# Minibinder design against a Cytophagales protein-glutamate methylesterase

The target was a protein-glutamate methylesterase from Cytophagales, possibly a single domain of the full protein.

Target sequence: MDKSTFYPIVGIGFSAGGIEALLTFLTHLPKPAGASFVIIPQLSIDDESLLDKMLKRCTHLHISWINNGVIPKPERAYLLPPGHQLDFKNQAFLLRPYLSQHKTNQMIDRGFTALAYAFQRRVIGIVLSGTGKDGLSGVKAIEKQGGIVFVQHPETALFQSMPASIIAENHPDMVATPEELAEILTRML

The site combined a helical surface with neighbouring loops. The helices supplied hydrophobic I19, L23, L50 and M54, along with charged E20, K53 and R57. The loops supplied the S15–G17 segment, L43, I45, L158 and F159.

The binder was a 64-residue minibinder that faced this site mainly through its first and third helices.

Starting design: EDDIEIYLKFFKKLLKKIREKYGKDPDKDQAEEAIKELVKENKIDPEEYDEIEEFIFMEFRIEN

In silico complex, binder last:
Amino acid sequence: MDKSTFYPIVGIGFSAGGIEALLTFLTHLPKPAGASFVIIPQLSIDDESLLDKMLKRCTHLHISWINNGVIPKPERAYLLPPGHQLDFKNQAFLLRPYLSQHKTNQMIDRGFTALAYAFQRRVIGIVLSGTGKDGLSGVKAIEKQGGIVFVQHPETALFQSMPASIIAENHPDMVATPEELAEILTRML
Amino acid sequence: EDDIEIYLKFFKKLLKKIREKYGKDPDKDQAEEAIKELVKENKIDPEEYDEIEEFIFMEFRIEN
Repeated sequence: MDKSTFYPIVGIGFSAGGIEALLTFLTHLPKPAGASFVIIPQLSIDDESLLDKMLKRCTHLHISWINNGVIPKPERAYLLPPGHQLDFKNQAFLLRPYLSQHKTNQMIDRGFTALAYAFQRRVIGIVLSGTGKDGLSGVKAIEKQGGIVFVQHPETALFQSMPASIIAENHPDMVATPEELAEILTRML
Repeated sequence: EDDIEIYLKFFKKLLKKIREKYGKDPDKDQAEEAIKELVKENKIDPEEYDEIEEFIFMEFRIEN
């Protein structure tokens, strides 16, 4: 069994209150984590430097902004830049410009759907704290393509409605605290 | 690594305090008041105020 050719692609979607949950999740990962991470915030980020700085302070993972043509690699976390939607071509990142301000509430849905189609059963989708229902159709796409879905336990989320909507409409494979989700991921790898 | 854990515990404490006192929709002044209060209580360097505020504004979707 050759570990160099298999690793999950972990998509992480969140909005309000999700930065703290994300940081907690990442700090509880081992070194090596054994996975590639794609960070899909649904936040209004005018200054991209803060989230990047906080991530770099809190994890051993190599943090970078998503760039076109890059195939996600293990031990790296890729941050979706503002103003862009996530897609893939031949399993390489493809950023699509977001020309309309009308659909920012679908950022997680679109990113998760792109991951599901590109990587199918390799995908683990994680939904953390947030408002609204972004991520719900994306989670369904992940499951349909054979991926796994984790959700932050709503009682531990600063904003419960995003994780709660997933649980209400879906049967996630795990519902747990961010710390526990990191532990569960580690045991699977 | 120990610094990271202290950093996160402070942010978790701050988020919880704001949520308990002001709910899900604190305004800018309410958030600033809570930040100043907790920073003083924990003897956090005043130079970190702006970064802490920006984090709280992002977490609660407070417009600057």

All structures and binding outcomes here are computed predictions, and none came from an assay. Each variant was made from, and compared with, the best design up to that point, called the working design. Substitutions always refer to the binder.

1. With L15Y/R61L in place, the binder was predicted to fall far short of the starting design. L15, in helix 1, had rested against target E20, and R61, in the loop after helix 3, against target A16. The variant had no reliable bound pose. A bulkier ring at 15 or the loss of a polar side chain at 61 could have been responsible.

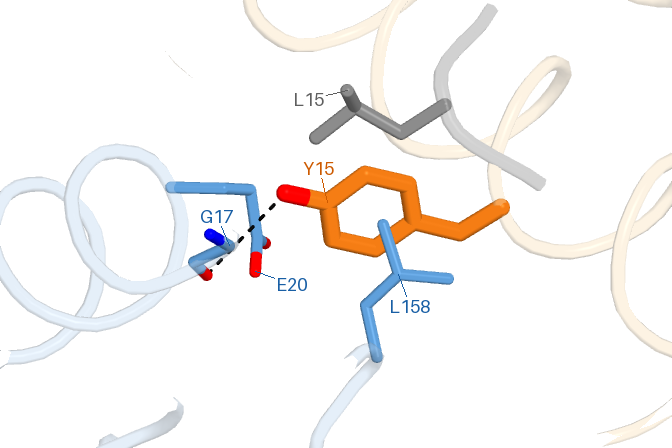
L15Y near target G17, E20 and L158, with the old side chain gray, the new one orange and target residues blue. Throughout, dashed lines are the polar contacts of just the one model drawn; the text counts only contacts that most of the models share.

2. The I4R variant was predicted to gain a great deal of affinity and became the working design. I4, early in helix 1, had touched target R57 and C58, whereas arginine kept C58 and formed no salt bridge. Elsewhere, binder L8 reached target T24, binder F11 moved from target M54 to L23, and binder K24 hydrogen-bonded to the target L158 backbone. Binder E54 also lost an unfavorable approach to target D47. The benefit may have come from this resettling of the interface.

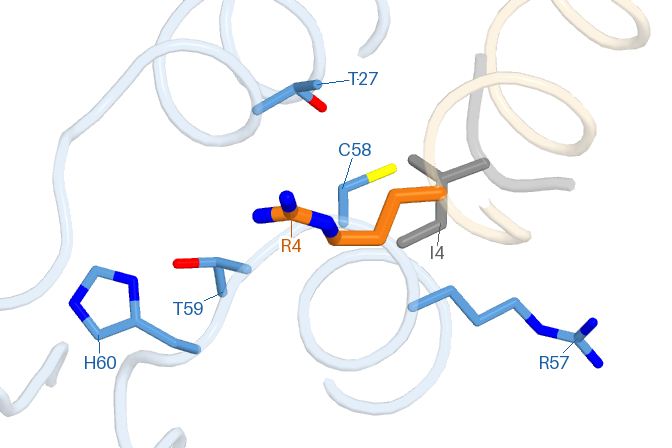
I4R near target T27, R57, C58 and T59.

3. With R4Y/F60R in place, the target was predicted to be engaged far worse than by the working design. R4 had lain against target C58, and F60, in helix 3, against target L158. No dependable pose emerged. Arginine is a poor partner for a leucine side chain, but the tyrosine could also have contributed.

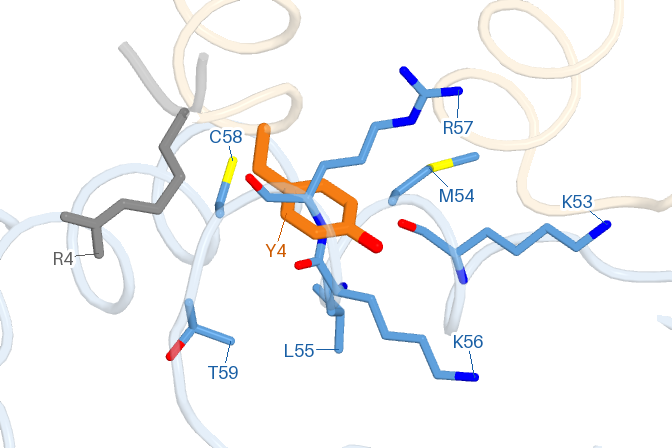
R4Y, with the variant laid onto the earlier pose, near target M54, R57, C58 and T59.

4. For F11A, predicted affinity worsened sharply. The F11 ring in helix 1 had covered target L23, while alanine touched target E20 instead. The pose shifted, and binder Y7, L8 and K12 lost their packing on target C58, T24 and E20, respectively. New contacts around target L158 and F159 did not compensate, suggesting that the ring helped seat helix 1.

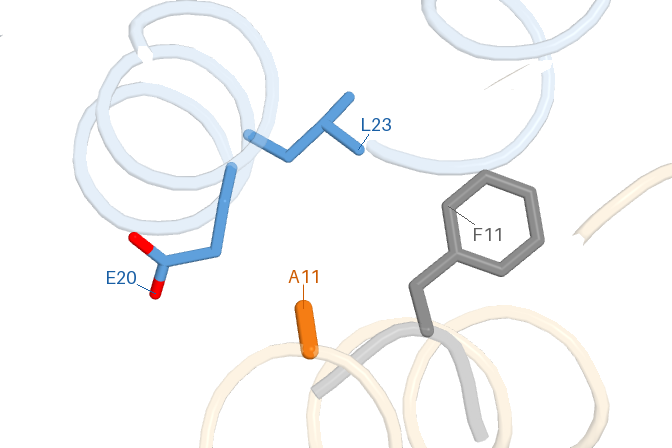
F11A near target E20 and L23.

5. With Y7F in place, the binder underperformed the working design in the prediction. Y7, in helix 1, had spanned target M54, R57 and C58, and phenylalanine retained only M54 and R57. Although binder K12 gained a hydrogen bond to target T24, the missing hydroxyl probably cost useful reach toward C58.

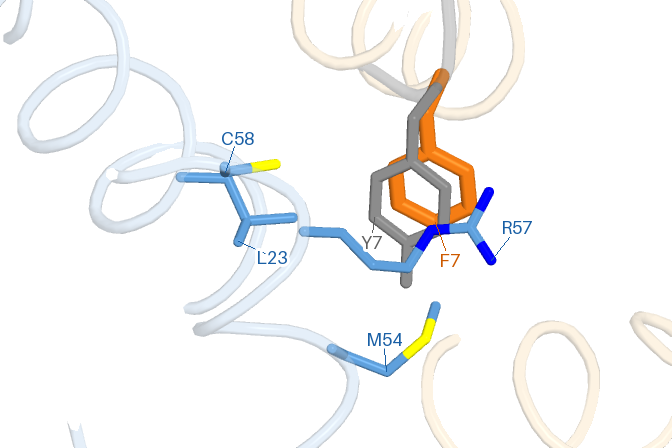
Y7F near target L23, M54, R57 and C58.

6. The E59D variant was expected to lose much of its affinity. E59, in helix 3, had hydrogen-bonded to the target backbone from G17 through E20, at the start of a helix, where exposed amide groups suit a carboxylate. With aspartate, the complex could not be modelled with confidence. The charge was unchanged, so the shorter side chain probably could not reach those amides.

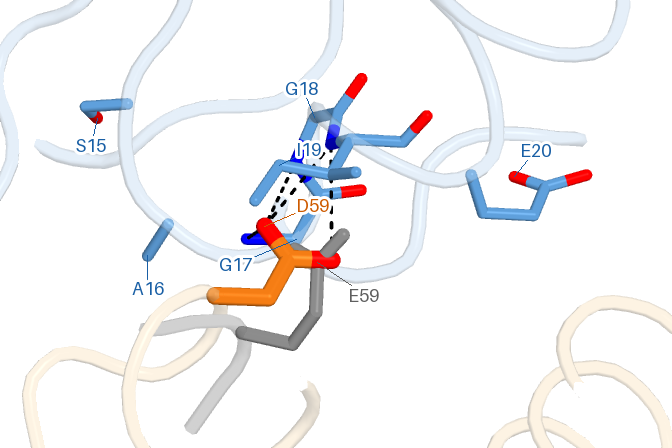
E59D near target G17, G18, I19 and E20.

7. With Y7M/L15K in place, modelled engagement of the target was far worse. Methionine kept only target R57 among the partners of Y7. Lysine added a salt bridge to target E20, a hydrogen bond to the target G17 backbone and contact with target L158. However, binder K12 lost its own bridge to E20, and binder F11 left target L23. The lysine may simply have displaced an existing charge pair while helix 1 packing deteriorated.

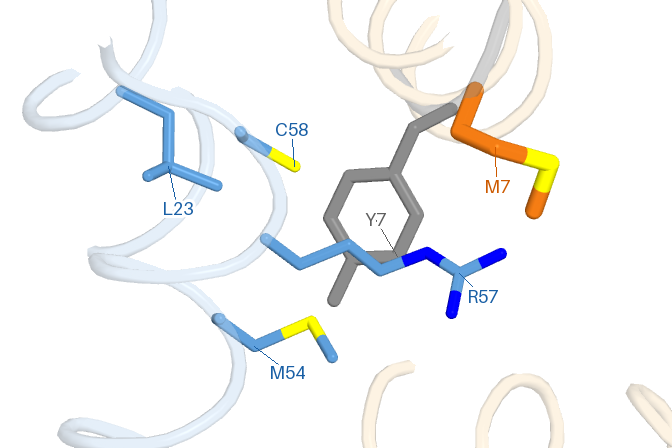
Y7M near target L23, M54, R57 and C58.

8. For F60D, predicted affinity dropped steeply. Aspartate replaced the ring that had lain against target L158, and no credible pose remained. This single substitution suggested that position 60 needed a hydrophobic surface, consistent with the earlier variant containing F60R.

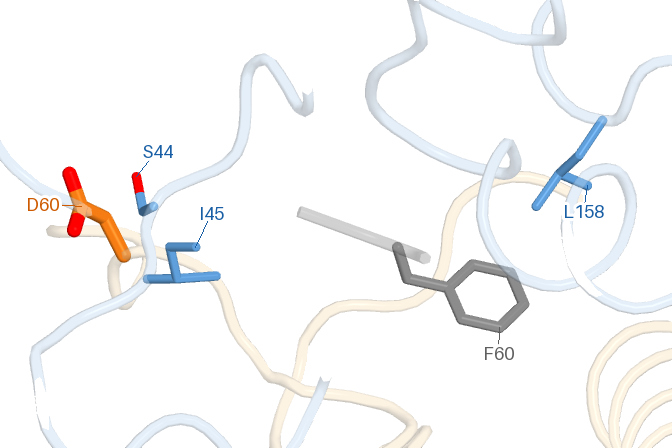
F60D, with the variant laid onto the earlier pose, near target S44, I45 and L158.

9. With M58Y/R61W in place, the binder was predicted to perform far below the working design. M58, in helix 3, had sat among target I19, L43, I45 and M54, and tyrosine kept all but M54. Tryptophan retained the contact of R61 with target A16, hydrogen-bonded to target T131 and reached target S15 and L43. The contacts did not explain so large a loss, though the bulky rings may have crowded the site.

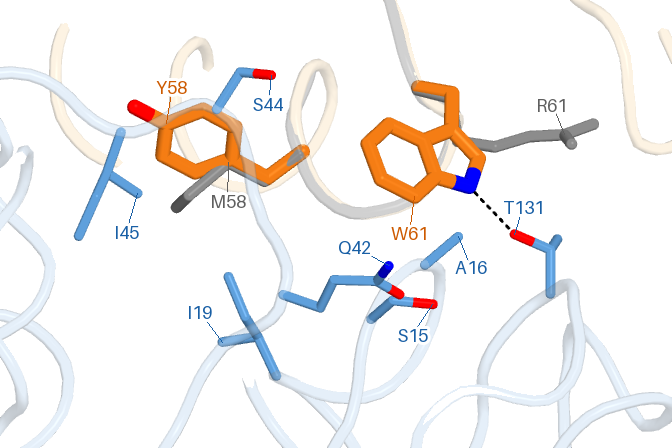
M58Y/R61W near target S15, A16, I19, I45 and T131.

10. The L8Y variant was predicted to lose substantial affinity. L8, in helix 1, had fitted against target L23, T24 and T27, but tyrosine touched only L23. Binder E51 also lost its packing on target M54 and R57. The ring was probably too large for the space leucine had occupied.

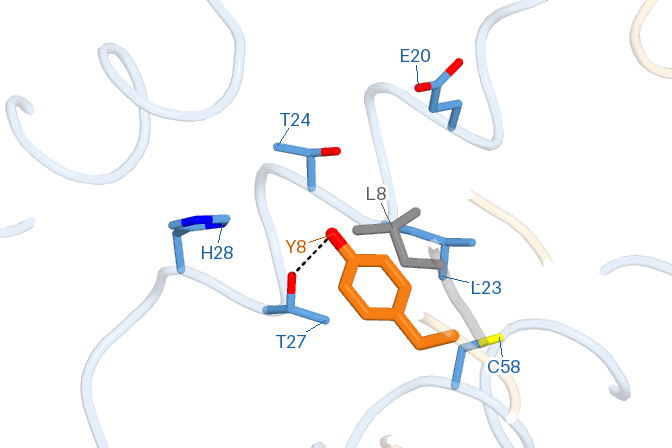
L8Y near target L23, T24 and T27.

11. With K24L/M58L in place, the target was predicted to be engaged better, and this variant became the working design. At loop position 24, leucine gave up the lysine's hydrogen bond to the target L158 backbone and lay against both target L158 and F159. L58 kept target I19, L43 and I45 but lost M54. Both leucines plausibly suited their hydrophobic surroundings, and neither was tested alone.

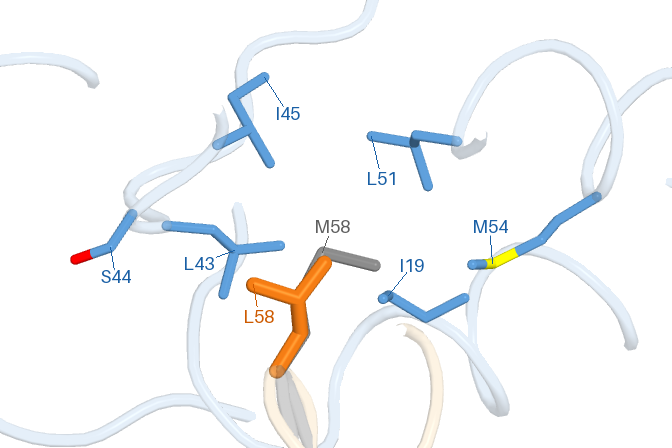
M58L near target I19, L43, I45 and M54.

12. For F11A/E48D, predicted affinity fell by a large margin. Alanine again exchanged target L23 for E20, and the pose shifted. E48, in helix 3, had formed salt bridges with target K53 and R57, whereas the shorter aspartate made no lasting contact. Because F11A alone had already been very damaging, the cost of E48D remained unclear.

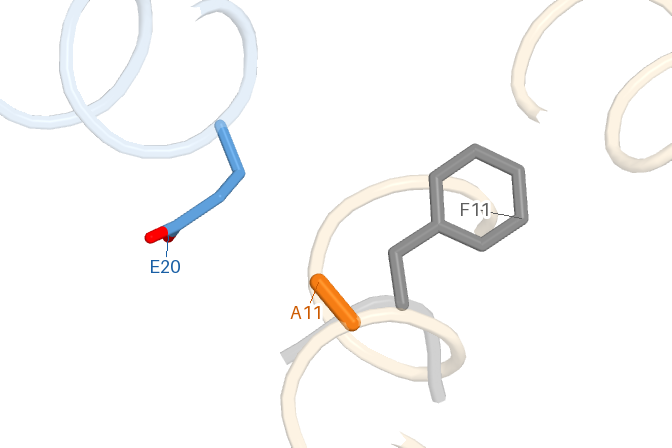
F11A, with the old binder laid onto the new pose, near target E20.

13. With E1M/L15V in place, the binder trailed the working design by a wide predicted margin. Neither residue at position 1 held a steady target contact. Valine lost the leucine's contact with target E20 and only grazed target L158. The pose moved, separating binder F11 from target L23 and binder K12 from target E20. L15V was the likelier cause, since valine is shorter and less suited to a helix.

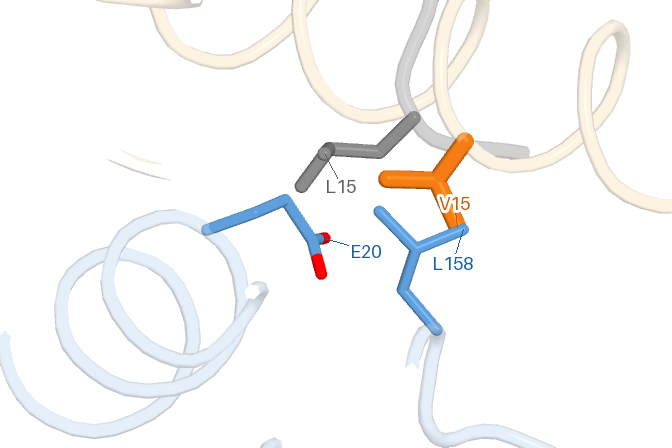
L15V, with the old binder laid onto the new pose, near target E20 and L158.

14. The E54Y/R61K variant was computed to have much lower affinity. E54, in helix 3, had hydrogen-bonded to target S49 and the target L50 backbone and touched target M54. Tyrosine kept only packing on L50. Lysine preserved the arginine's contacts with target A16 and T131, so the lost hydrogen bonds at position 54 were the more likely explanation.

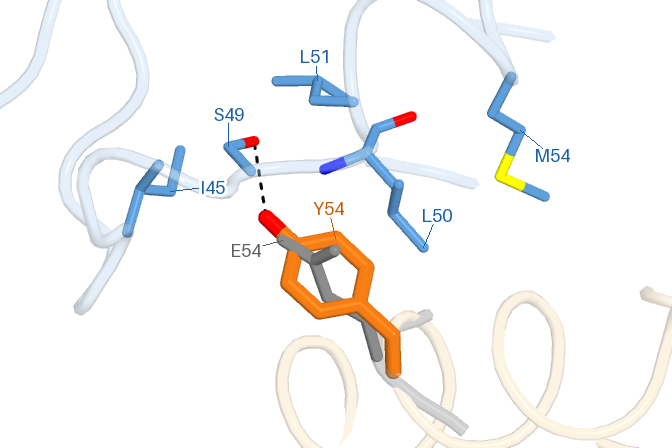
E54Y near target S49, L50 and M54.

15. With F55L in place, predicted engagement of the target was worse than with the working design. F55, in helix 3, had covered target I19, E20 and M54, and leucine no longer reached E20. Binder F11 picked up target I19 and E20, but apparently could not make up for the smaller side chain.

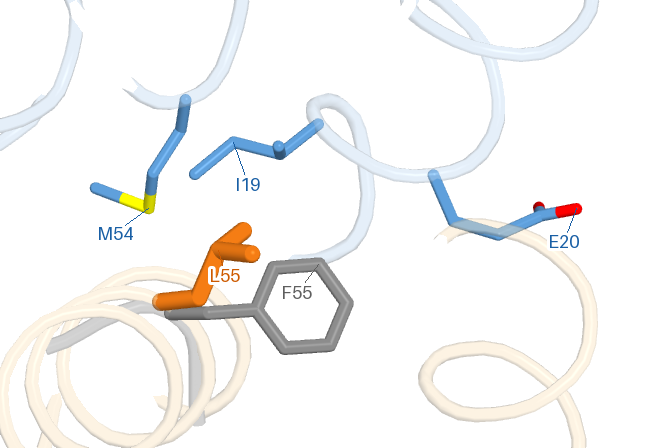
F55L near target I19, E20 and M54.

The best design overall carried I4R/K24L/M58L. It had a confidently modelled interface and was predicted to bind far better than the starting design.

Final design: EDDREIYLKFFKKLLKKIREKYGLDPDKDQAEEAIKELVKENKIDPEEYDEIEEFIFLEFRIEN

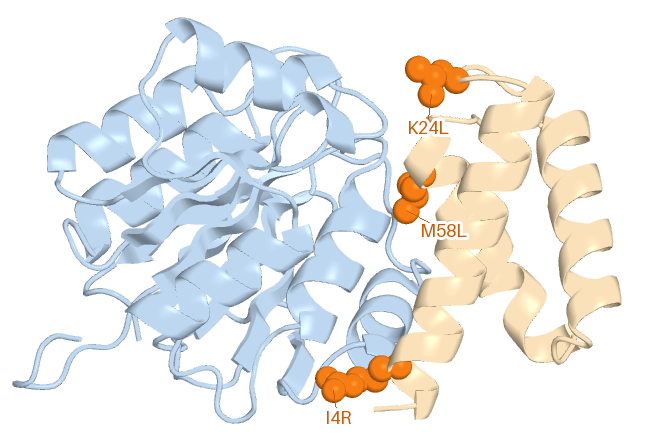
The final complex, with the target pale blue, the binder pale orange and side chains that differ from the start as orange spheres.

## What the predictions favored

In helix 1, the predictions favored arginine over isoleucine at binder position 4, tyrosine at 7 against target M54, R57 and C58, and L8 and F11 against target L23. Every variant that replaced L15 fared far worse, although each carried a second substitution.

In helix 3, they favored a full-length glutamate at 59 for the target G17–E20 backbone, with phenylalanines at 55 and 60 against target I19 and L158, respectively. Leucines at 24 and 58, supported only as a pair, covered the hydrophobic target loops. With less direct evidence, they favored keeping binder E54 beside target S49, binder E48 and E51 opposite target K53 and R57, and binder K12 opposite target E20.

The substitutions to avoid were those that trimmed the aromatic side chains at 7, 11 or 55, shortened E59, put a charge at 60 or placed a bulky ring at 8. Added contacts did not reliably improve predicted binding, particularly when the existing packing of helix 1 was disturbed.